# Mutating a minibinder against nucleoside 2-deoxyribosyltransferase

The target is nucleoside 2-deoxyribosyltransferase from Flavobacteriaceae.

Target sequence: MKAYISVDTETRKLLGKEIIALGMAMSSANVEHFIFVDKYAMEAGQEAEFMQKAMKEIDTSNFIIVEATKVNVTSCVELGYAKAKRKPIVYLQKAEAETNEVLFALSNFHILYSSPKDLFDQLSEFLKNVLPQN

Starting binder sequence: ESRYERELKRRFRRVFRRSLKRYRRMKKKNGPDDEKTRKLLTFIEEMQRFFNRGDYEGLEVAVDILEDFLEKLDAQ

Predicted starting complex, target first:
Amino acid sequence: MKAYISVDTETRKLLGKEIIALGMAMSSANVEHFIFVDKYAMEAGQEAEFMQKAMKEIDTSNFIIVEATKVNVTSCVELGYAKAKRKPIVYLQKAEAETNEVLFALSNFHILYSSPKDLFDQLSEFLKNVLPQN
Amino acid sequence: ESRYERELKRRFRRVFRRSLKRYRRMKKKNGPDDEKTRKLLTFIEEMQRFFNRGDYEGLEVAVDILEDFLEKLDAQ
């Protein structure tokens, strides 16, 4: 079981604890997760190449998790692609953040969290109850 | 080393000893393949990795999660 994690470099830095909590929930459930910006150094002029690589990683993933607290163009493209490929989409955001109505509407499951620990608890429950049935 | 780091390391050592003691008891009683026993070991190992790498942001998250898990186990 593999999840593609849609998050950009800036958000990855700002939400470091949240991404750590996400990773612990995934490990606890024996779900592999892929964070593109942790694997590749993003360089100017390589945007099209990196988007192609991201699409290939989405192709090999069972579902997508998007961190939507701060919306970015890359995540919008990735979710559009994932939707076209009929991948389930899990929408994550800080509970206090403004909801992106388009990405929320595109997503199959939604987790609004108040802390890294709350994210861990909710995602762990989701992985226990939903994914073992697939 | 900052005051934050010193306090986090003390907290880590306390939680590590408590969690190892609980893990050994649960493994003896329920076996190593028990779901909660496996999860406890996973959390201990991840917490230890954060400590060994000097990743104090990750260590704080791991310590918080493991403390909560231990409290839930104690409530049974």

Every structure and every effect on binding described here is predicted by computation rather than measured.

1. What does the charge reversal Glu60Lys do on the binder's third helix? Result: computed binding goes down. In the parent, meaning the best design so far, Glu60 forms a salt bridge with target Lys17. The mutant cannot be placed reliably on the target, plausibly because two positive side chains now repel each other. The starting design remains the parent.

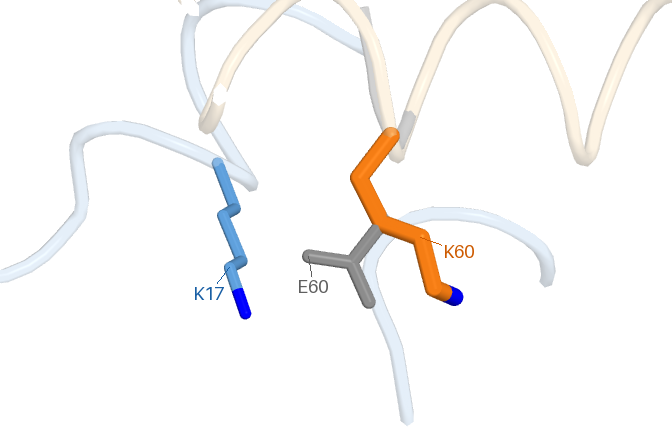
Glu60Lys beside target Lys17, with the old side chain in gray, the new one in orange and the target residue in blue. The close-ups each come from a single predicted structure, whose polar contacts are dashed; the text counts only contacts that most of the models share.

2. How does the pair Phe43Trp/Glu60Leu fare? Result: it is computed to be unfavorable and is dropped. Binder Phe43, on the second helix, rests against target Ser28 and Phe120, and the larger tryptophan keeps both while also reaching target Met24. Leucine at binder position 60 trades the salt bridge for a glancing contact with target Lys17. Either mutation could be responsible, but the added contact evidently does not guarantee a gain.

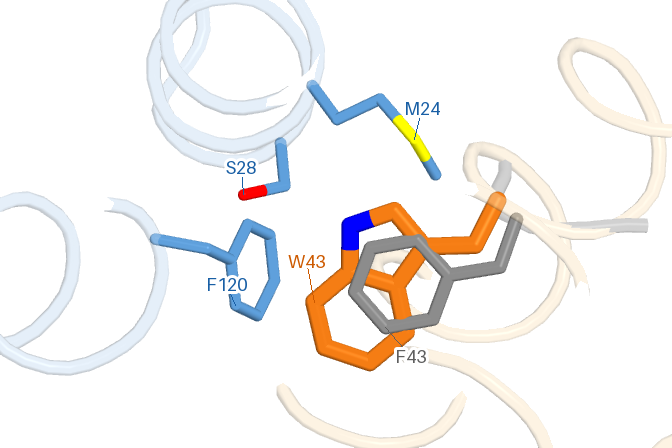
Phe43Trp with target Met24, Ser28 and Phe120.

3. What happens when Asp68Glu lengthens an acid on the third helix? Result: the modelled interaction gets weaker, so aspartate stays. Binder Asp68 lies against target Lys117 and forms a salt bridge with it, close to the negative target Asp121. The mutant has no dependable bound position. The extra methylene may put the charge in a poorer spot between these attracting and repelling neighbors.

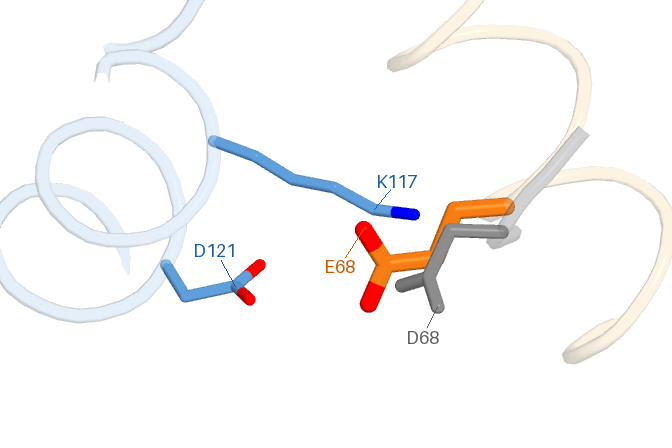
Asp68Glu with target Lys117 and Asp121.

4. Does moving a side-chain branch, as in Ile65Leu, make a difference? Result: computed binding falls, and the parent is kept. Binder Ile65, on the third helix, sits against target Met24 and Phe120. Leucine retains both and adds target Lys117, but the hydrogen bond from binder Glu46 to target Ser27 disappears. Since the two side chains are similarly hydrophobic, shape is the likely cause, perhaps through a shift in how the helices sit.

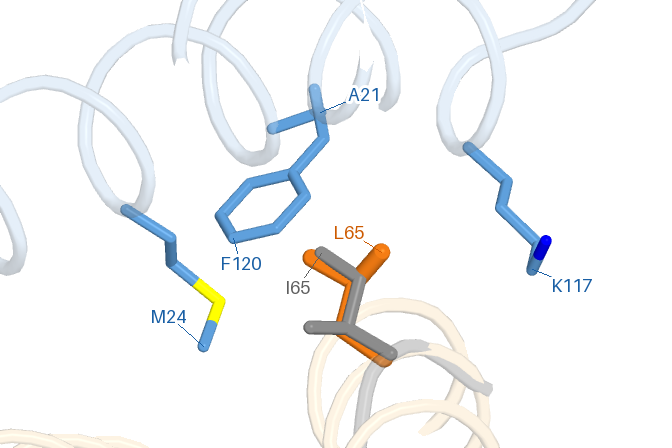
Ile65Leu among target Ala21, Met24, Lys117 and Phe120.

5. What if Glu60Val makes position 60 neutral? Result: computed binding is essentially unchanged, and the mutation is not adopted. Valine only grazes target Lys17, while binder Lys39 gains a contact with target Ser28. The salt bridge therefore looks dispensable, which suggests that Glu60Lys suffers more from adding a positive charge than from losing a negative one.

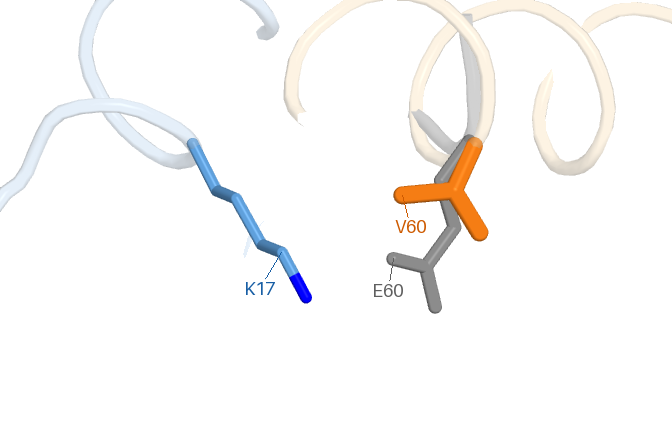
Glu60Val beside target Lys17.

6. And a shorter acid at the same place, Glu60Asp? Result: the modelled interaction stays about level, so Glu60 remains. Aspartate still forms the salt bridge with target Lys17. This position appears to accept either acid, unlike binder position 68.

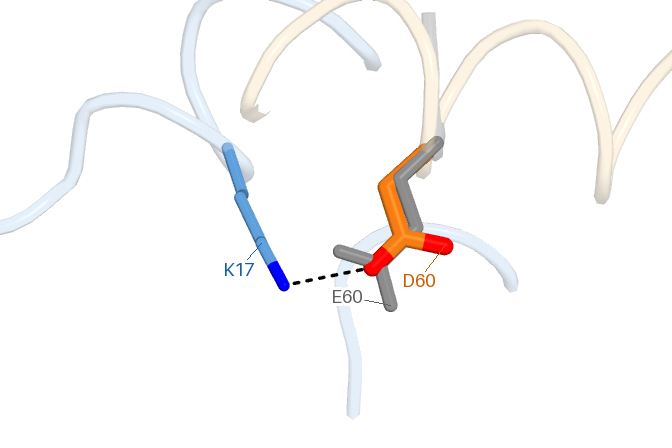
Glu60Asp beside target Lys17.

7. What comes of two charge reversals on the third helix, Glu57Arg/Lys72Glu? Result: computed binding drops sharply, and the pair is discarded. In the parent, Glu57 touches target Gly16 and Lys17, while Lys72 forms a salt bridge with target Asp121 near target Lys117. No reliable complex emerges for the mutant. Arginine could be repelled by target Lys17 and glutamate by target Asp121, but this mutant cannot separate the two effects.

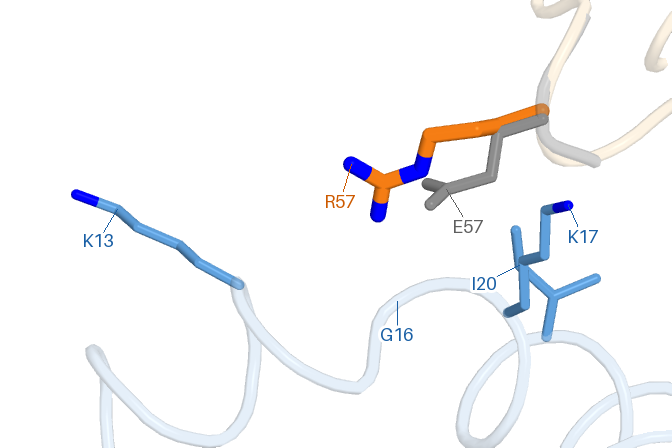
Glu57Arg with target Lys13, Gly16, Lys17 and Ile20.

8. How does removing two acids with Glu57Asn/Asp68Gly play out? Result: it is computed to be roughly neutral, and the parent stands. Binder Asn57 keeps the contact with target Lys17 but not Gly16. Binder Gly68 loses the salt bridge and hardly reaches target Lys117. Relief from repulsion by target Asp121 may offset that loss, or the two mutations may compensate for each other.

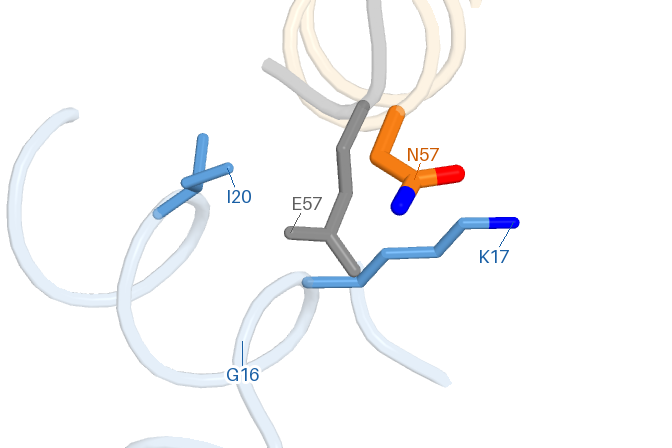
Glu57Asn with target Gly16, Lys17 and Ile20.

9. What about Arg14Lys/Asp64Glu, which preserves both charges? Result: the modelled interaction gets stronger, and this mutant becomes the parent. Binder position 14, on the first helix, has no consistent contact with the target before or after. On the third helix, Asp64 also has none, whereas Glu64 just brushes target Lys117. A longer acid approaching that positive charge is a plausible benefit, though the contact is slight and neither mutation is tested alone.

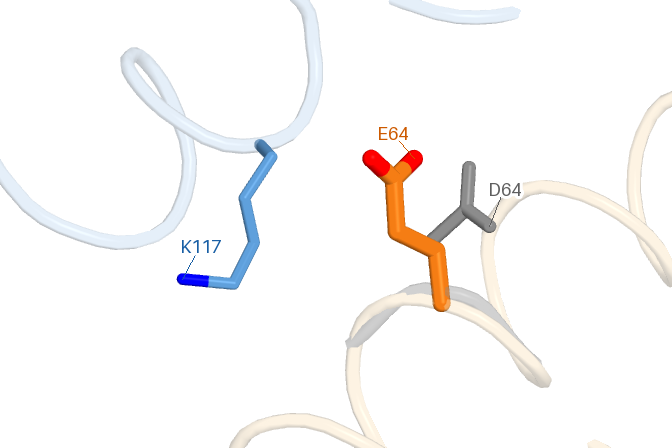
Asp64Glu beside target Lys117.

10. What is the effect of Asp68Tyr/Lys72Glu? Result: the pair is computed to be strongly unfavorable and is left behind. Binder Tyr68 still leans on target Lys117 but cannot form the salt bridge, and binder Glu72 loses the bridge to target Asp121 along with any lasting contact. New contacts from binder Phe43 to target Met24 and from binder Ile65 to target Ala21 do not make up the difference. Both mutants containing Lys72Glu fare very poorly, which casts suspicion on it without isolating it.

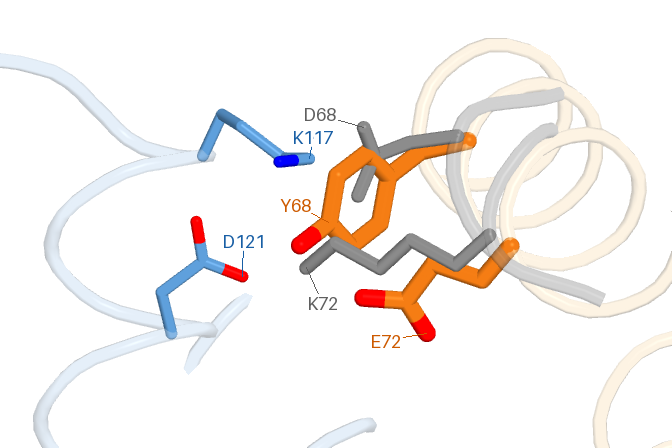
Asp68Tyr/Lys72Glu with target Lys117 and Asp121.

11. Does swapping a hydroxyl for a methyl in Thr42Val matter? Result: computed binding goes up, and Val42 joins the parent. Both side chains lie against target Ser27 from the second helix, so the contacts do not explain the gain. A fully nonpolar side chain may simply suit this spot better.

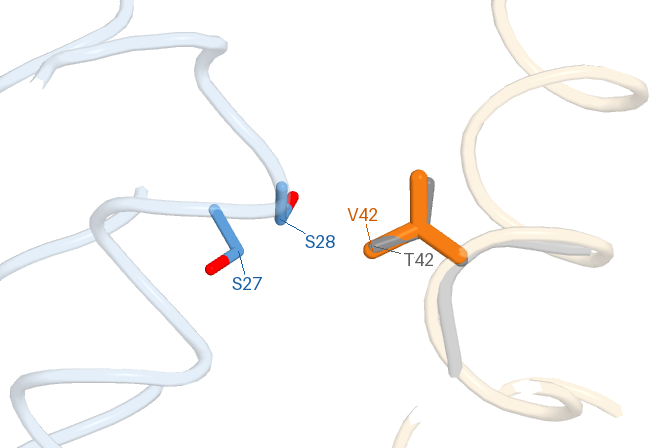
Thr42Val with target Ser27 and Ser28.

12. What does the added methyl of Gly58Ala do on the third helix? Result: it is computed to be favorable and is carried forward. Glycine scarcely meets target Ile20, whereas alanine settles against it, although binder Glu57 loses its contact with target Gly16. The methyl probably fills a small hydrophobic gap, and alanine's greater preference for helices may also help.

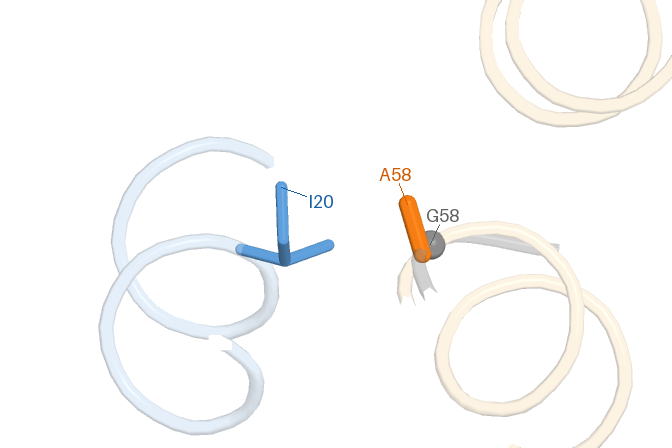
Gly58Ala beside target Ile20.

13. What follows when Lys39Ile/Arg49Gly takes two positive charges off the second helix? Result: the modelled interaction strengthens, making this the new parent. Binder Ile39 contacts target Ser28 as the lysine does, and position 49 has no persistent target contact in either form. Elsewhere, binder Ile65 gains target Ala21. Closer seating or less repulsion from the target's lysines could contribute, but the credit belongs to the pair.

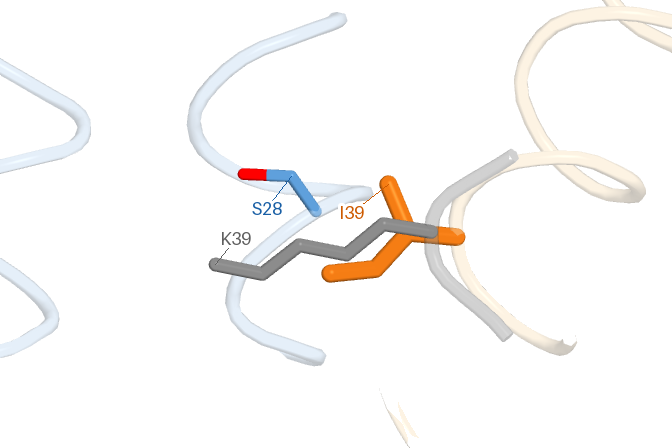
Lys39Ile beside target Ser28.

14. How does the binder respond to Glu46Pro/Glu57Gln? Result: computed binding goes down, and neither mutation is kept. Proline removes the hydrogen bond from binder Glu46 to target Ser27, while binder Gln57 maintains the contact with target Lys17. Binder Ile65 also loses target Ala21, and binder Lys72 loses its salt bridge to target Asp121. Proline is the likelier cause because it tends to distort helices, here the second, though it is not tested separately.

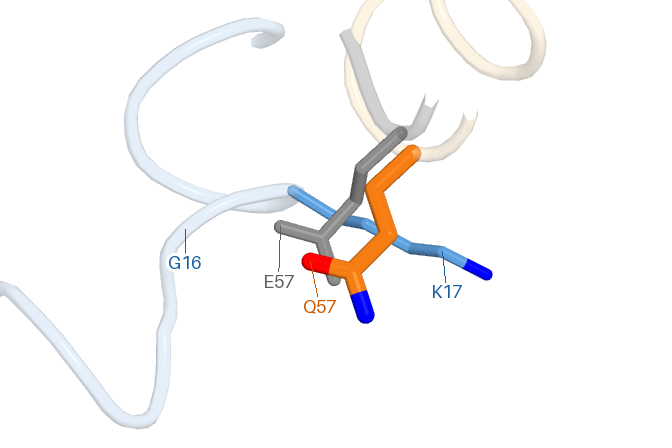
Glu57Gln with target Gly16 and Lys17.

15. What if Ile39Gln/Ile65Tyr replaces two isoleucines? Result: the modelled interaction gets much weaker, so both isoleucines stay. In the parent, Ile39 meets target Ser28, and Ile65 nestles among target Ala21, Met24 and Phe120. The mutant's placement is too uncertain to assign contacts. A bulky, polar-tipped tyrosine may not fit where even leucine is disfavored, although the glutamine could contribute too.

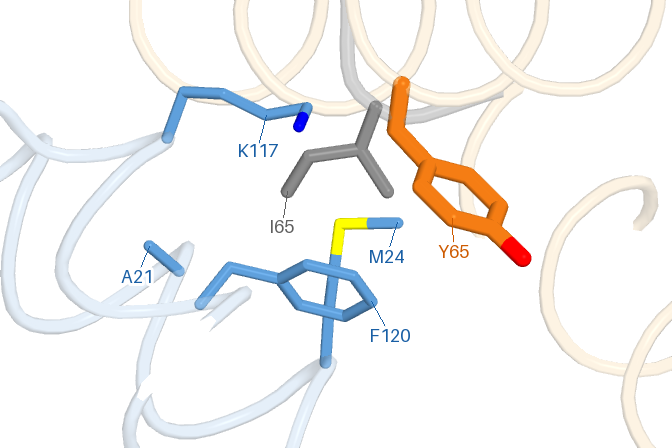
Ile65Tyr laid onto the parent's pose, with target Ala21, Met24, Lys117 and Phe120.

16. What does a larger hydrophobic side chain do in Ala62Leu? Result: computed binding falls steeply, and alanine is retained. Binder Ala62, on the third helix, sits directly against target Met24, and with leucine the model finds no convincing arrangement of the two proteins. There is probably room for a methyl here and little more.

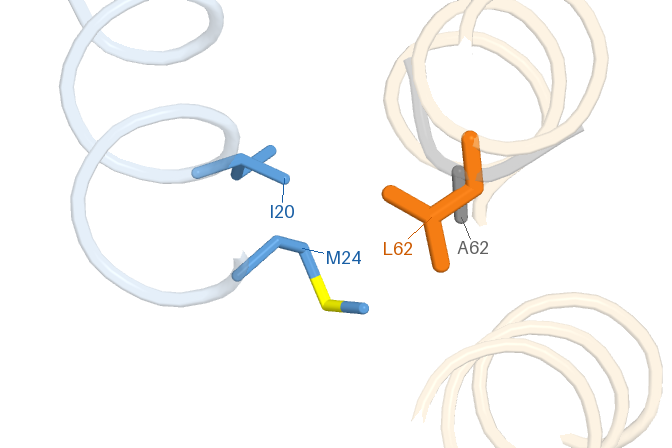
Ala62Leu with target Ile20 and Met24.

The best design overall is mutant 13, which carries Arg14Lys/Lys39Ile/Thr42Val/Arg49Gly/Gly58Ala/Asp64Glu. Its computed binding is far better than that of the starting design, and its interface is predicted with confidence.

Final binder sequence: ESRYERELKRRFRKVFRRSLKRYRRMKKKNGPDDEKTRILLVFIEEMQGFFNRGDYEALEVAVEILEDFLEKLDAQ

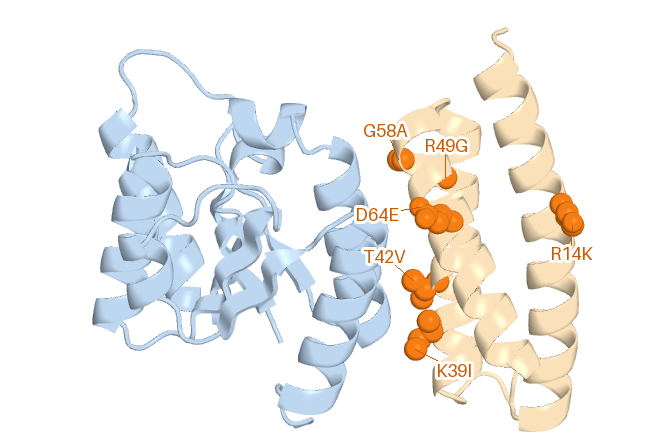
The whole final complex, with the target in pale blue, the binder in pale orange and the side chains that differ from the start as orange spheres.

For this target, the predictions favor a closely fitted nonpolar surface over its Ile20, Ala21, Met24 and Phe120. The binder supplies it with aromatic Phe43 and Phe50, branched Val61 and Ile65, and small Ala58 and Ala62. Beside target Ser27 and Ser28, the favored binder has nonpolar Val42 and Ile39, the latter introduced only as part of a pair. Binder Glu46 hydrogen-bonds to target Ser27, and binder Arg38 to the backbone of both serines.

Around this core, the predictions favor compatible charges: an acidic or neutral residue at binder position 60 facing target Lys17, binder Glu64 and Asp68 near target Lys117, and binder Lys72 opposite target Asp121. Some salt bridges can go at little computed cost, whereas every mutant with a charge reversal does worse. The changes to avoid are lysine at binder position 60, leucine at 62 or 65, and glutamate at 68. Trp43, Pro46, Arg57, Tyr65 and Glu72 in the binder are also suspect, though the evidence against them comes only from double mutants.